Researcher: A phenylalanine sits on a helix of our target, the Clostridia UPF0102 protein DCR23_03195, with tyrosines to one side and arginines to the other. An 89-residue minibinder lies across that site.

The target is: MDKAYIGAYGEFLTGRYLRDNGCEILDANYRCRLGEVDIIAADSKYIAFVEVKTRKKDSLIKASDAVDYNKRKRIIATAQFYLSKNPSSLQPRFDVAEVYLDGYRADKFNYIKNAYTAENF

The starting binder is: MSEEELDRIEDKFMRMIIKAFFELFERLRSLDISEEQDKMIQEVLHRIIGRYGLKALRVKDKEELEKVKEEFESEAKSIAEEFEEEIKD

Predicted structure:
């Protein structure tokens, strides 16, 4: 299955999870010059900047691998830019969704709240 | 409409847009594209699939989903034409 399909479907399933768990989905694939964030979602207390890691269920590459330092820096910078244009009283949070797909179904889904923190928030 | 019925409609829509983009991508690849063009096409398709997936998650009924489907079909046609022109140049 094509790489674009896998990632997009993982993001769709993560978005549905967030919606069904009381979040409003504010944006998807938000991009600026500094980087990109897969999903931006909010509930009554937090605004979450979500990275979605998707693999096929038989993949040798695991979605549980940590978000590397450089990618974390770009996501944090992008979130700061987003908040400068879209002020919010909610607490920022950086989450990771780990998705393993079996066709059109999530074989395994793990949502990790507060997977890493920003040094300068 | 029940949550279960809405989920089935959302899944059907998502499979439809993925299939449409697979077919578009294969058509564009048959034009002997470069690695850079291949990467750019994949990135654009990923963003479009993600955007329409998010729109589908926001609809409240089938009528709203049909509007999202119409928007998708129009944009997919425009994207196909734009890429084909760029490849010919």
């Amino acid at each position: 299955m094509d790489k674009a399909y896998i990632g997009a479907y993982g993001e769709f399933l993560t978005g549905r999870y967030l919606r069904d768990n009381g979040c409003e989905i504010l944006d998807a694939n938000y991009r600026c010059r500094l980087g990109e964030v897969d999903i931006i979602a909010a509930d009554s207390k937090y605004i979450a900047f979500v990275e979605v890691k998707t693999r096929k269920k038989d993949s040798l590459i695991k979605a549980s691998d940590a978000v590397d330092y450089n990618k974390r820096k770009r996501i944090i910078a992008t979130a700061q830019f987003y908040l400068s244009k879209n002020p919010s009283s909610l607490q920022p949070r950086f989450d990771v969704a780990e998705v393993y797909l079996d066709g059109y179904r999530a074989d395994k889904f793990n949502y990790i709240k507060n997977a890493y923190t920003a040094e300068n928030f | 409409m029940s949550e279960e019925e809405l989920d089935r409609i959302e899944d059907k829509f998502m499979r439809m847009i993925i299939k449409a983009f697979f077919e578009l991508f294969e058509r564009l690849r048959s034009l002997d594209i470069s690695e850079e063009q291949d990467k750019m096409i994949q990135e654009v398709l990923h963003r479009i699939i993600g955007r329409y997936g998010l729109k589908a998650l926001r609809v409240k009924d089938k009528e709203e989903l049909e509007k999202v489907k119409e928007e998708f079909e129009s944009e997919a046609k425009s994207i196909a034409e734009e890429f084909e022109e760029e490849i010919k140049d």

Modeller: That phenylalanine is target F12. The binder's first helix runs past it, reaching target Y5, Y9, R16, R19 and D20, while its second helix covers A8, G15 and the strand around I25. Every structure and outcome here is computed, not measured. Each mutant is compared with the template, the best binder so far.

Researcher: With M14→A, R15→L and E23→A in the first helix, would the binder hold on more firmly?

Modeller: No, far less firmly in the prediction, with no reliable pose. In the template, M14 rests on target Y9 and F12, R15 on target Y104, and E23 makes no steady contact. Uncovering those rings may be the cost, though the edits can't be separated.

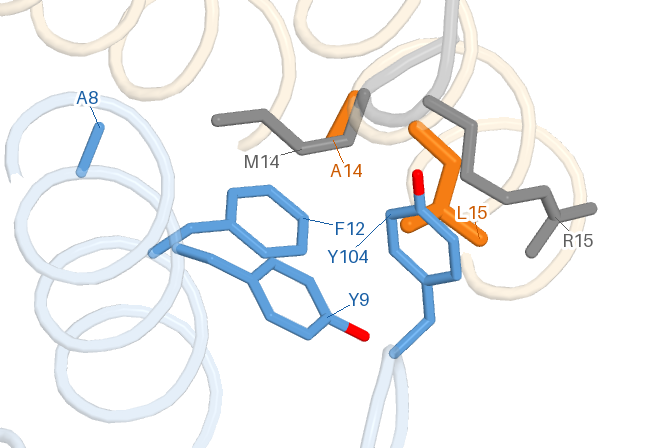
M14→A and R15→L near target Y9, F12 and Y104, with old side chains gray, new ones orange and target residues blue. Throughout, dashed lines are the polar contacts of just the one model drawn; the discussion ignores those that don't recur across predictions.

Researcher: Which way does affinity move with E3→K?

Modeller: Upward, as predicted. Near the start of the first helix, E3 puts a negative charge beside target D20. Lysine forms a salt bridge there instead, which apparently outweighs its closeness to the positive target R19. This mutant becomes the template.

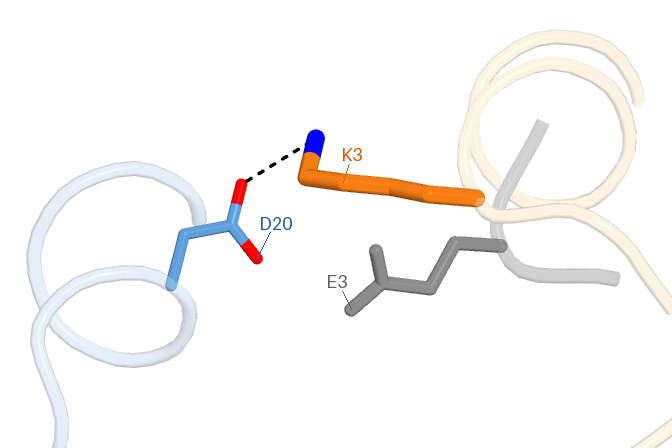
E3→K beside target D20.

Researcher: Is binding preserved, improved or reduced after E10→M, Q42→M and R58→P?

Modeller: Predicted binding is reduced. Methionine can't replace E10's salt bridges to target R16 and R19, and proline loses R58's hydrogen bond to the target I25 backbone. Either loss could matter. Position 42 only grazes target A4, before and after.

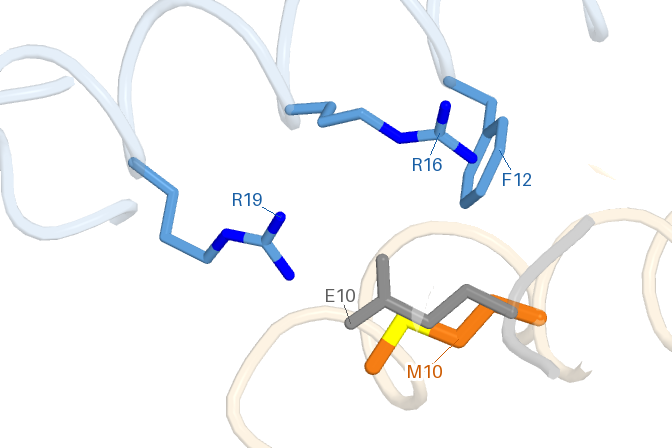
E10→M near target F12, R16 and R19.

Researcher: Would I18→L, L54→M and R58→Y disrupt binding?

Modeller: No, modelled binding looks about the same. L18 keeps target Y5 and Y9 and adds Y104. In the second helix, M54 trades target I25 for E11, G15, A28 and I39, while Y58 hydrogen-bonds to the target backbone at C23 and I25. The extra contacts bring no clear gain, so the template stays.

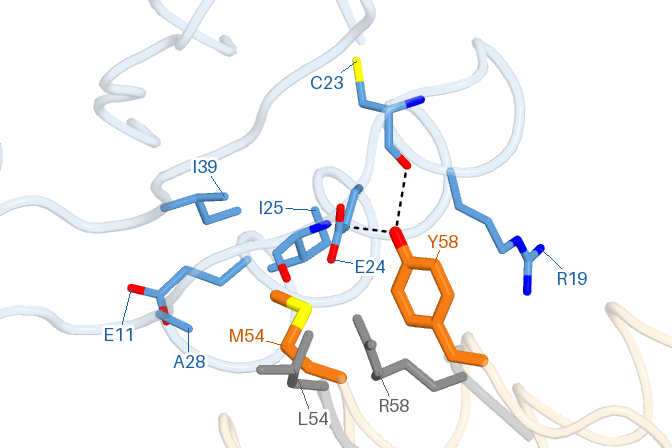
L54→M and R58→Y among target E11, R19, C23, I25, A28 and I39.

Researcher: Characterise the outcome of I18→K, L54→A and L57→K.

Modeller: Severely impaired binding is predicted, and the placement is uncertain. The template's I18 covers target Y5 and Y9, L54 touches target I25, and L57 lies over target F12, G15 and R16. Putting charges on these surfaces and trimming a leucine plausibly spoils the hydrophobic fit.

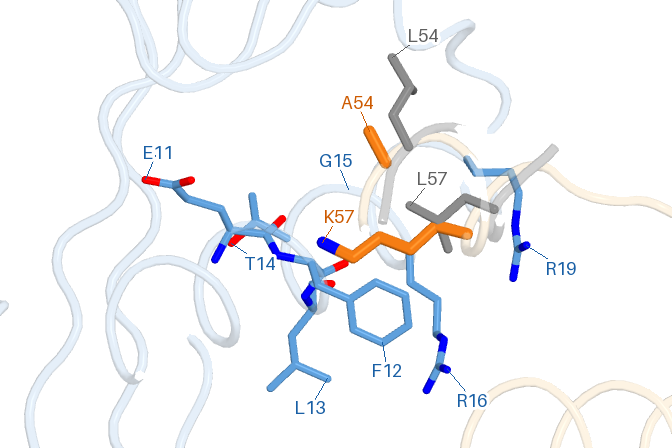
L57→K and L54→A, overlaid on the template's pose, near target F12, G15, R16 and R19.

Researcher: Would L57→Q alone give a firmer hold?

Modeller: No, a weaker one is expected. Glutamine still touches target F12 and adds a hydrogen bond to its backbone, but stops packing against target G15 and R16. Glycine has no side chain, so it leaves a hollow on the helix that leucine seems to fill better than a polar amide does.

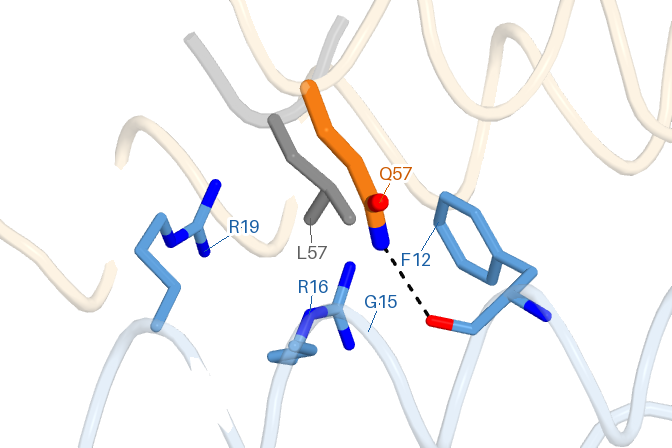
L57→Q beside target F12, G15, R16 and R19.

Researcher: Where does affinity go with D7→N, M14→Q and R58→K?

Modeller: Computed affinity goes down. D7 forms salt bridges with target R16 and R19, which neutral asparagine hardly reaches. Q14 still meets target Y9 and F12, and K58 keeps the bond to the target I25 backbone. The lost charge is a likely cause, though a more polar position 14 may contribute.

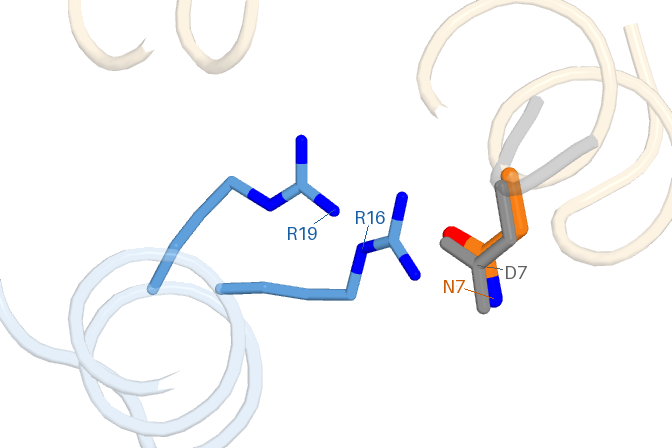
D7→N near target R16 and R19.

Researcher: Do L6→T, E10→D and R47→K preserve, improve or reduce binding?

Modeller: They sharply reduce predicted binding. Aspartate, a carbon shorter than glutamate, keeps the bridge to target R19 but loses R16, and binder D7 loses its R16 bridge too. Position 6 still just brushes target R19, and K47 is no longer close to target R31. I suspect the weakened pairing with R16.

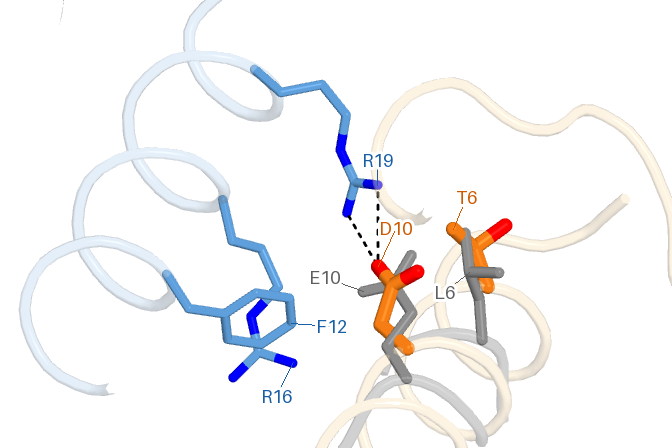
E10→D and L6→T near target F12, R16 and R19.

Researcher: Does K3→M disrupt binding?

Modeller: Yes, modelled binding weakens. Methionine is about as long as lysine but uncharged, and it scarcely touches target D20. As this is the only edit, it suggests that the salt bridge is useful in itself, beyond relieving the original glutamate's repulsion.

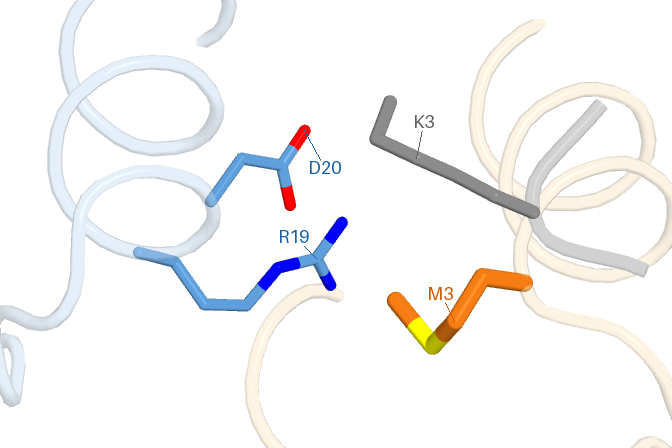
K3→M near target R19 and D20.

Researcher: How would you describe the outcome of D11→P, I49→P and L57→V?

Modeller: Impaired binding, by prediction. P11 touches target R16 without D11's salt bridge. P49 loses target Y5 and most of its contact with A8, while V57 keeps leucine's partners. Proline also lacks the amide hydrogen a helix needs, so placing one in each helix may strain the binder.

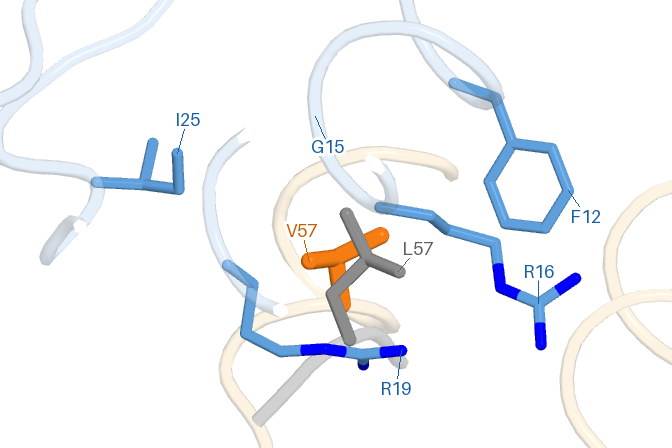
L57→V among target F12, G15, R16, R19 and I25.

Researcher: If the binder carried D11→F, R15→W and G53→D, would it grip more firmly?

Modeller: No, its predicted grip is much weaker, with no trustworthy arrangement. Bulky rings replace D11, which pairs with target R16, and R15, which leans on target Y104. Aspartate adds size and charge where G53 skims target F12. Crowding is possible, but only a guess.

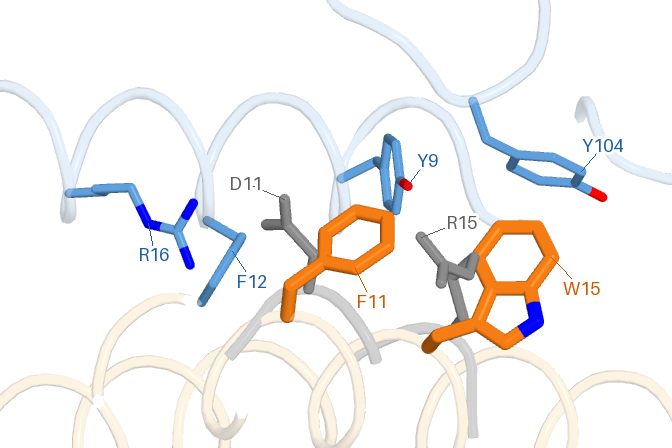
D11→F and R15→W near target Y9, F12, R16 and Y104.

Researcher: In which direction do D7→Y, G50→T and L57→W take affinity?

Modeller: Steeply downward in the model. T50 gains a hydrogen bond to target E11, and W57 spreads onto target E11 and I25. But Y7 exchanges its arginine salt bridges for a hydrogen bond to target D20, and binder K3 loses its bridge to D20. The added contact apparently can't make up for those charge pairs.

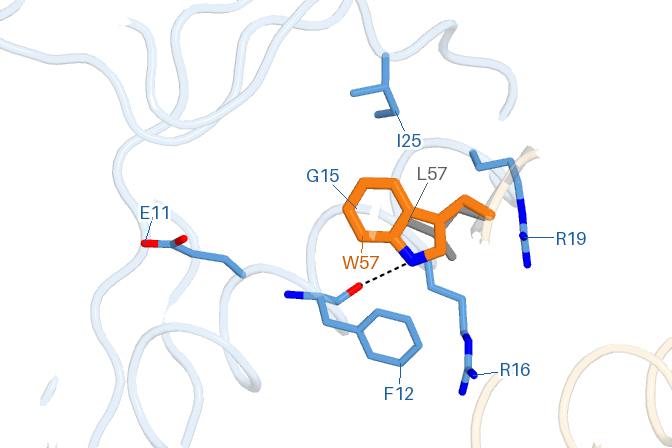
L57→W among target E11, F12, G15, R16, R19 and I25.

Researcher: Following I18→M, D38→A and L54→I, is binding preserved, improved or reduced?

Modeller: Predicted binding improves. Flexible M18 keeps target Y5 and Y9 and reaches M1, while I54 adds target A28 to its contact with I25. Position 38 has no steady contact either way. Better hydrophobic fit is a reasonable inference, though no edit is isolated. All three enter the template.

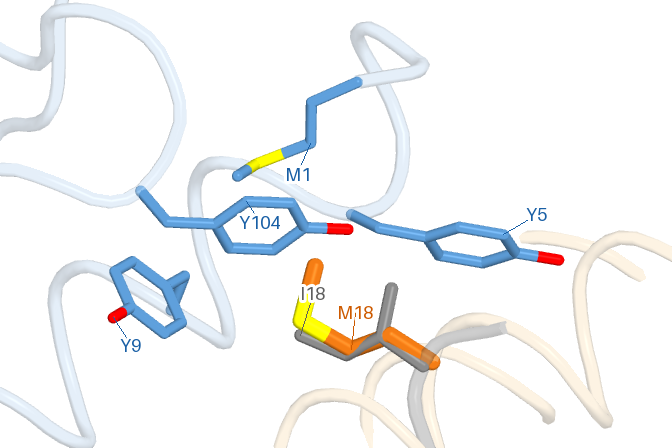
I18→M near target M1, Y5, Y9 and Y104.

Researcher: Would K3→R, M14→R and R47→N upset binding?

Modeller: Yes, severely, in the prediction. R3 keeps the bridge to target D20, and N47 sits clear of target R31. R14 hydrogen-bonds to target Y5 but brings a charge against Y9 and F12. Meanwhile binder M18 loses target M1 and Y9, and binder R15 loses Y104, so R14 may be unsettling its neighbours.

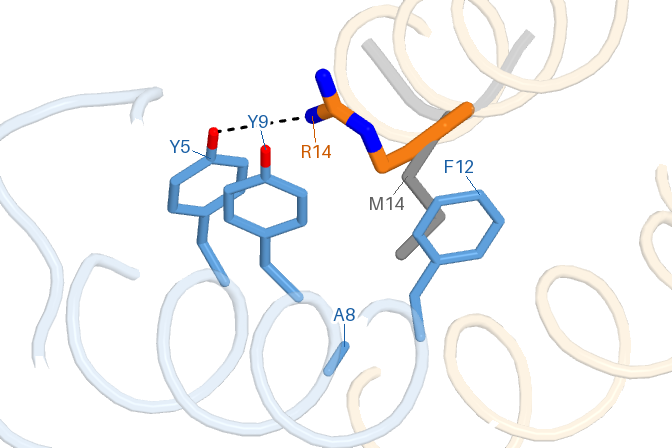
M14→R among target Y5, A8, Y9 and F12.

Researcher: Characterise the result of D11→F, L57→Q and R58→V.

Modeller: Modelled binding is heavily impaired, and no pose is convincing. L57→Q is already unfavorable alone. Here it comes with side chains that can supply neither D11's salt bridge to target R16 nor R58's hydrogen bond to target I25, which may compound the damage.

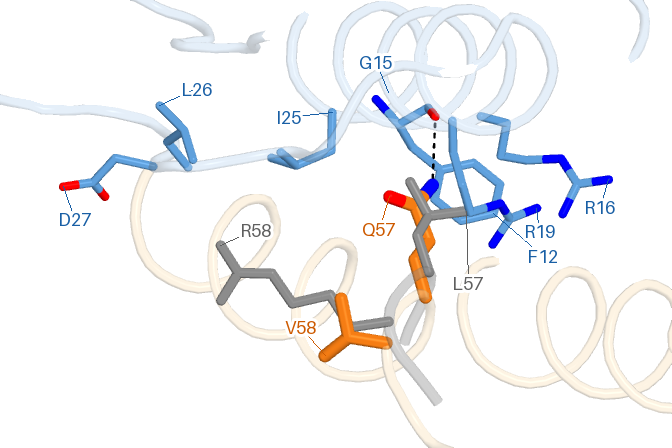
L57→Q and R58→V near target F12, G15, R16, R19 and I25.

Researcher: Would the binder hold tighter with E10→D, F22→L and R58→I?

Modeller: No, it is expected to hold less tightly. D10 again keeps target R19 and misses R16. I58 touches target I25 without the backbone hydrogen bond. L22 meets target Y5 more fully than F22 does, but that seems too little to offset the lost polar contacts.

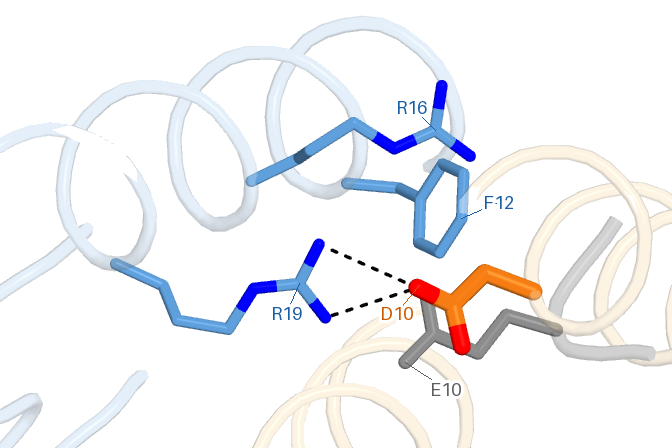
E10→D near target F12, R16 and R19.

Researcher: Which way does affinity shift with D7→E, Q42→M and L57→A?

Modeller: Far downward, as computed, without a dependable pose. Alanine removes most of the side chain covering target F12, G15 and R16. E7 keeps the charge that pairs with the target arginines but changes its reach, and M42 replaces a glutamine resting on target A4. The emptied hollow is my main suspect.

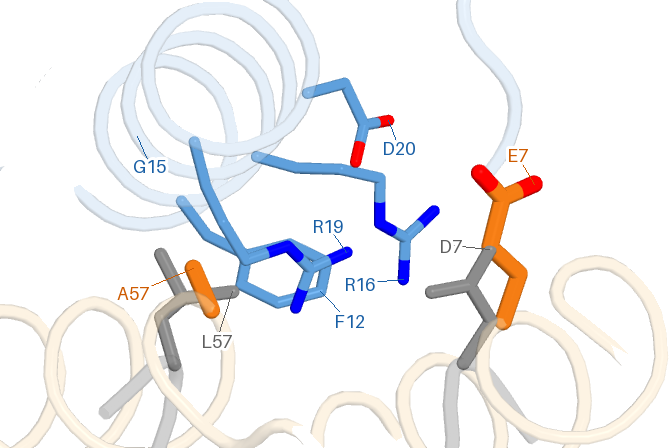
L57→A and D7→E near target F12, G15, R16, R19 and D20.

Researcher: Is binding kept, improved or reduced by E10→D, F25→Y and R51→A?

Modeller: It is greatly reduced in the prediction. Y25 picks up target M1, and position 51 stays marginal to target N29. D10 once more loses target R16, and binder D7 loses its packing and backbone hydrogen bond there. Every mutant with E10→D fares worse, suggesting that length matters, although that edit never appears alone.

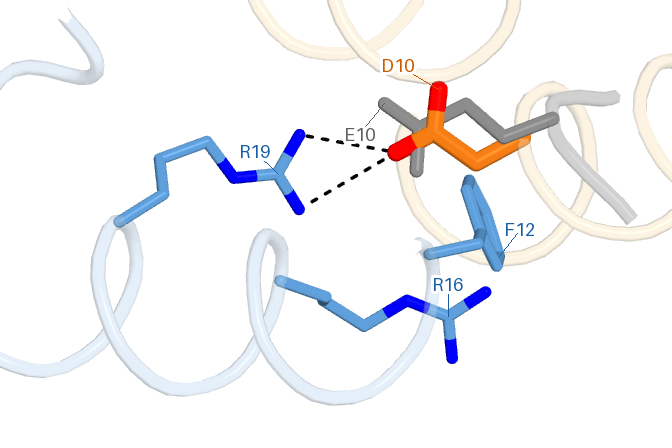
E10→D beside target F12, R16 and R19.

Researcher: Would D11→T, M14→I and E43→N disrupt binding?

Modeller: No, they enhance predicted binding. T11 replaces the salt bridge to target R16 with a hydrogen bond, I14 keeps target Y9 and F12, and binder F21 gains target Y5. Position 43 has no steady contact before or after. The contacts don't clearly explain the gain, but all three edits carry forward.

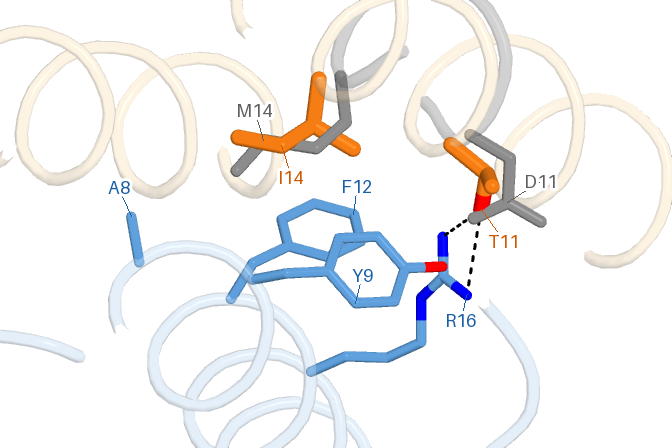
M14→I and D11→T near target A8, Y9, F12 and R16.

Researcher: Which design comes out best overall?

Modeller: That last mutant, which combines E3→K, D11→T, M14→I, I18→M, D38→A, E43→N and L54→I. Its interface is confidently modelled, and its predicted binding is far better than the starting binder's.

Its sequence is: MSKEELDRIETKFIRMIMKAFFELFERLRSLDISEEQAKMIQNVLHRIIGRYGIKALRVKDKEELEKVKEEFESEAKSIAEEFEEEIKD

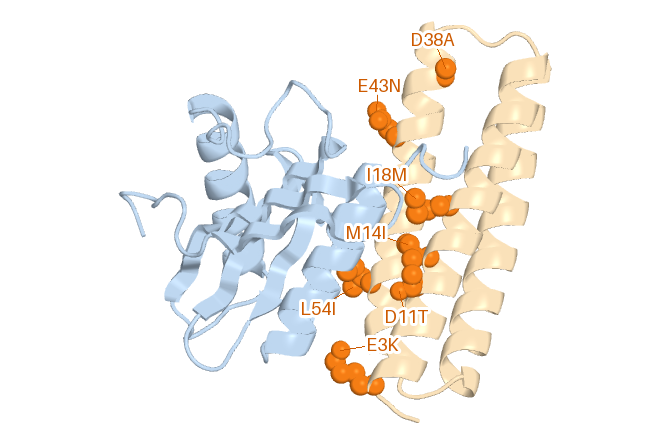
The final complex, with the target pale blue, the binder pale orange and side chains that differ from the start as orange spheres.

Researcher: So what does this target want from a binder?

Modeller: The predictions favor matched charges beside a hydrophobic core. Binder K3 pairs with target D20, and D7 and E10 with target R16 and R19, while a small polar threonine serves at 11. For the core, they favor isoleucine at 14 and methionine at 18 against the target's aromatic rings, isoleucine at 54 on target I25 and A28, and leucine at 57 over target F12 and G15. Position 58 appears to suit a side chain that can hydrogen-bond to the target I25 backbone.

The firmest evidence, from single edits, is for lysine at 3 and for leucine over glutamine at 57. More tentatively, the predictions argue against neutralising 7, shortening or neutralising 10, putting charges or alanine in the core, adding a bulky ring at 11, and placing prolines within the helices. Extra contacts alone don't ensure better predicted binding, especially when salt bridges are lost along the way.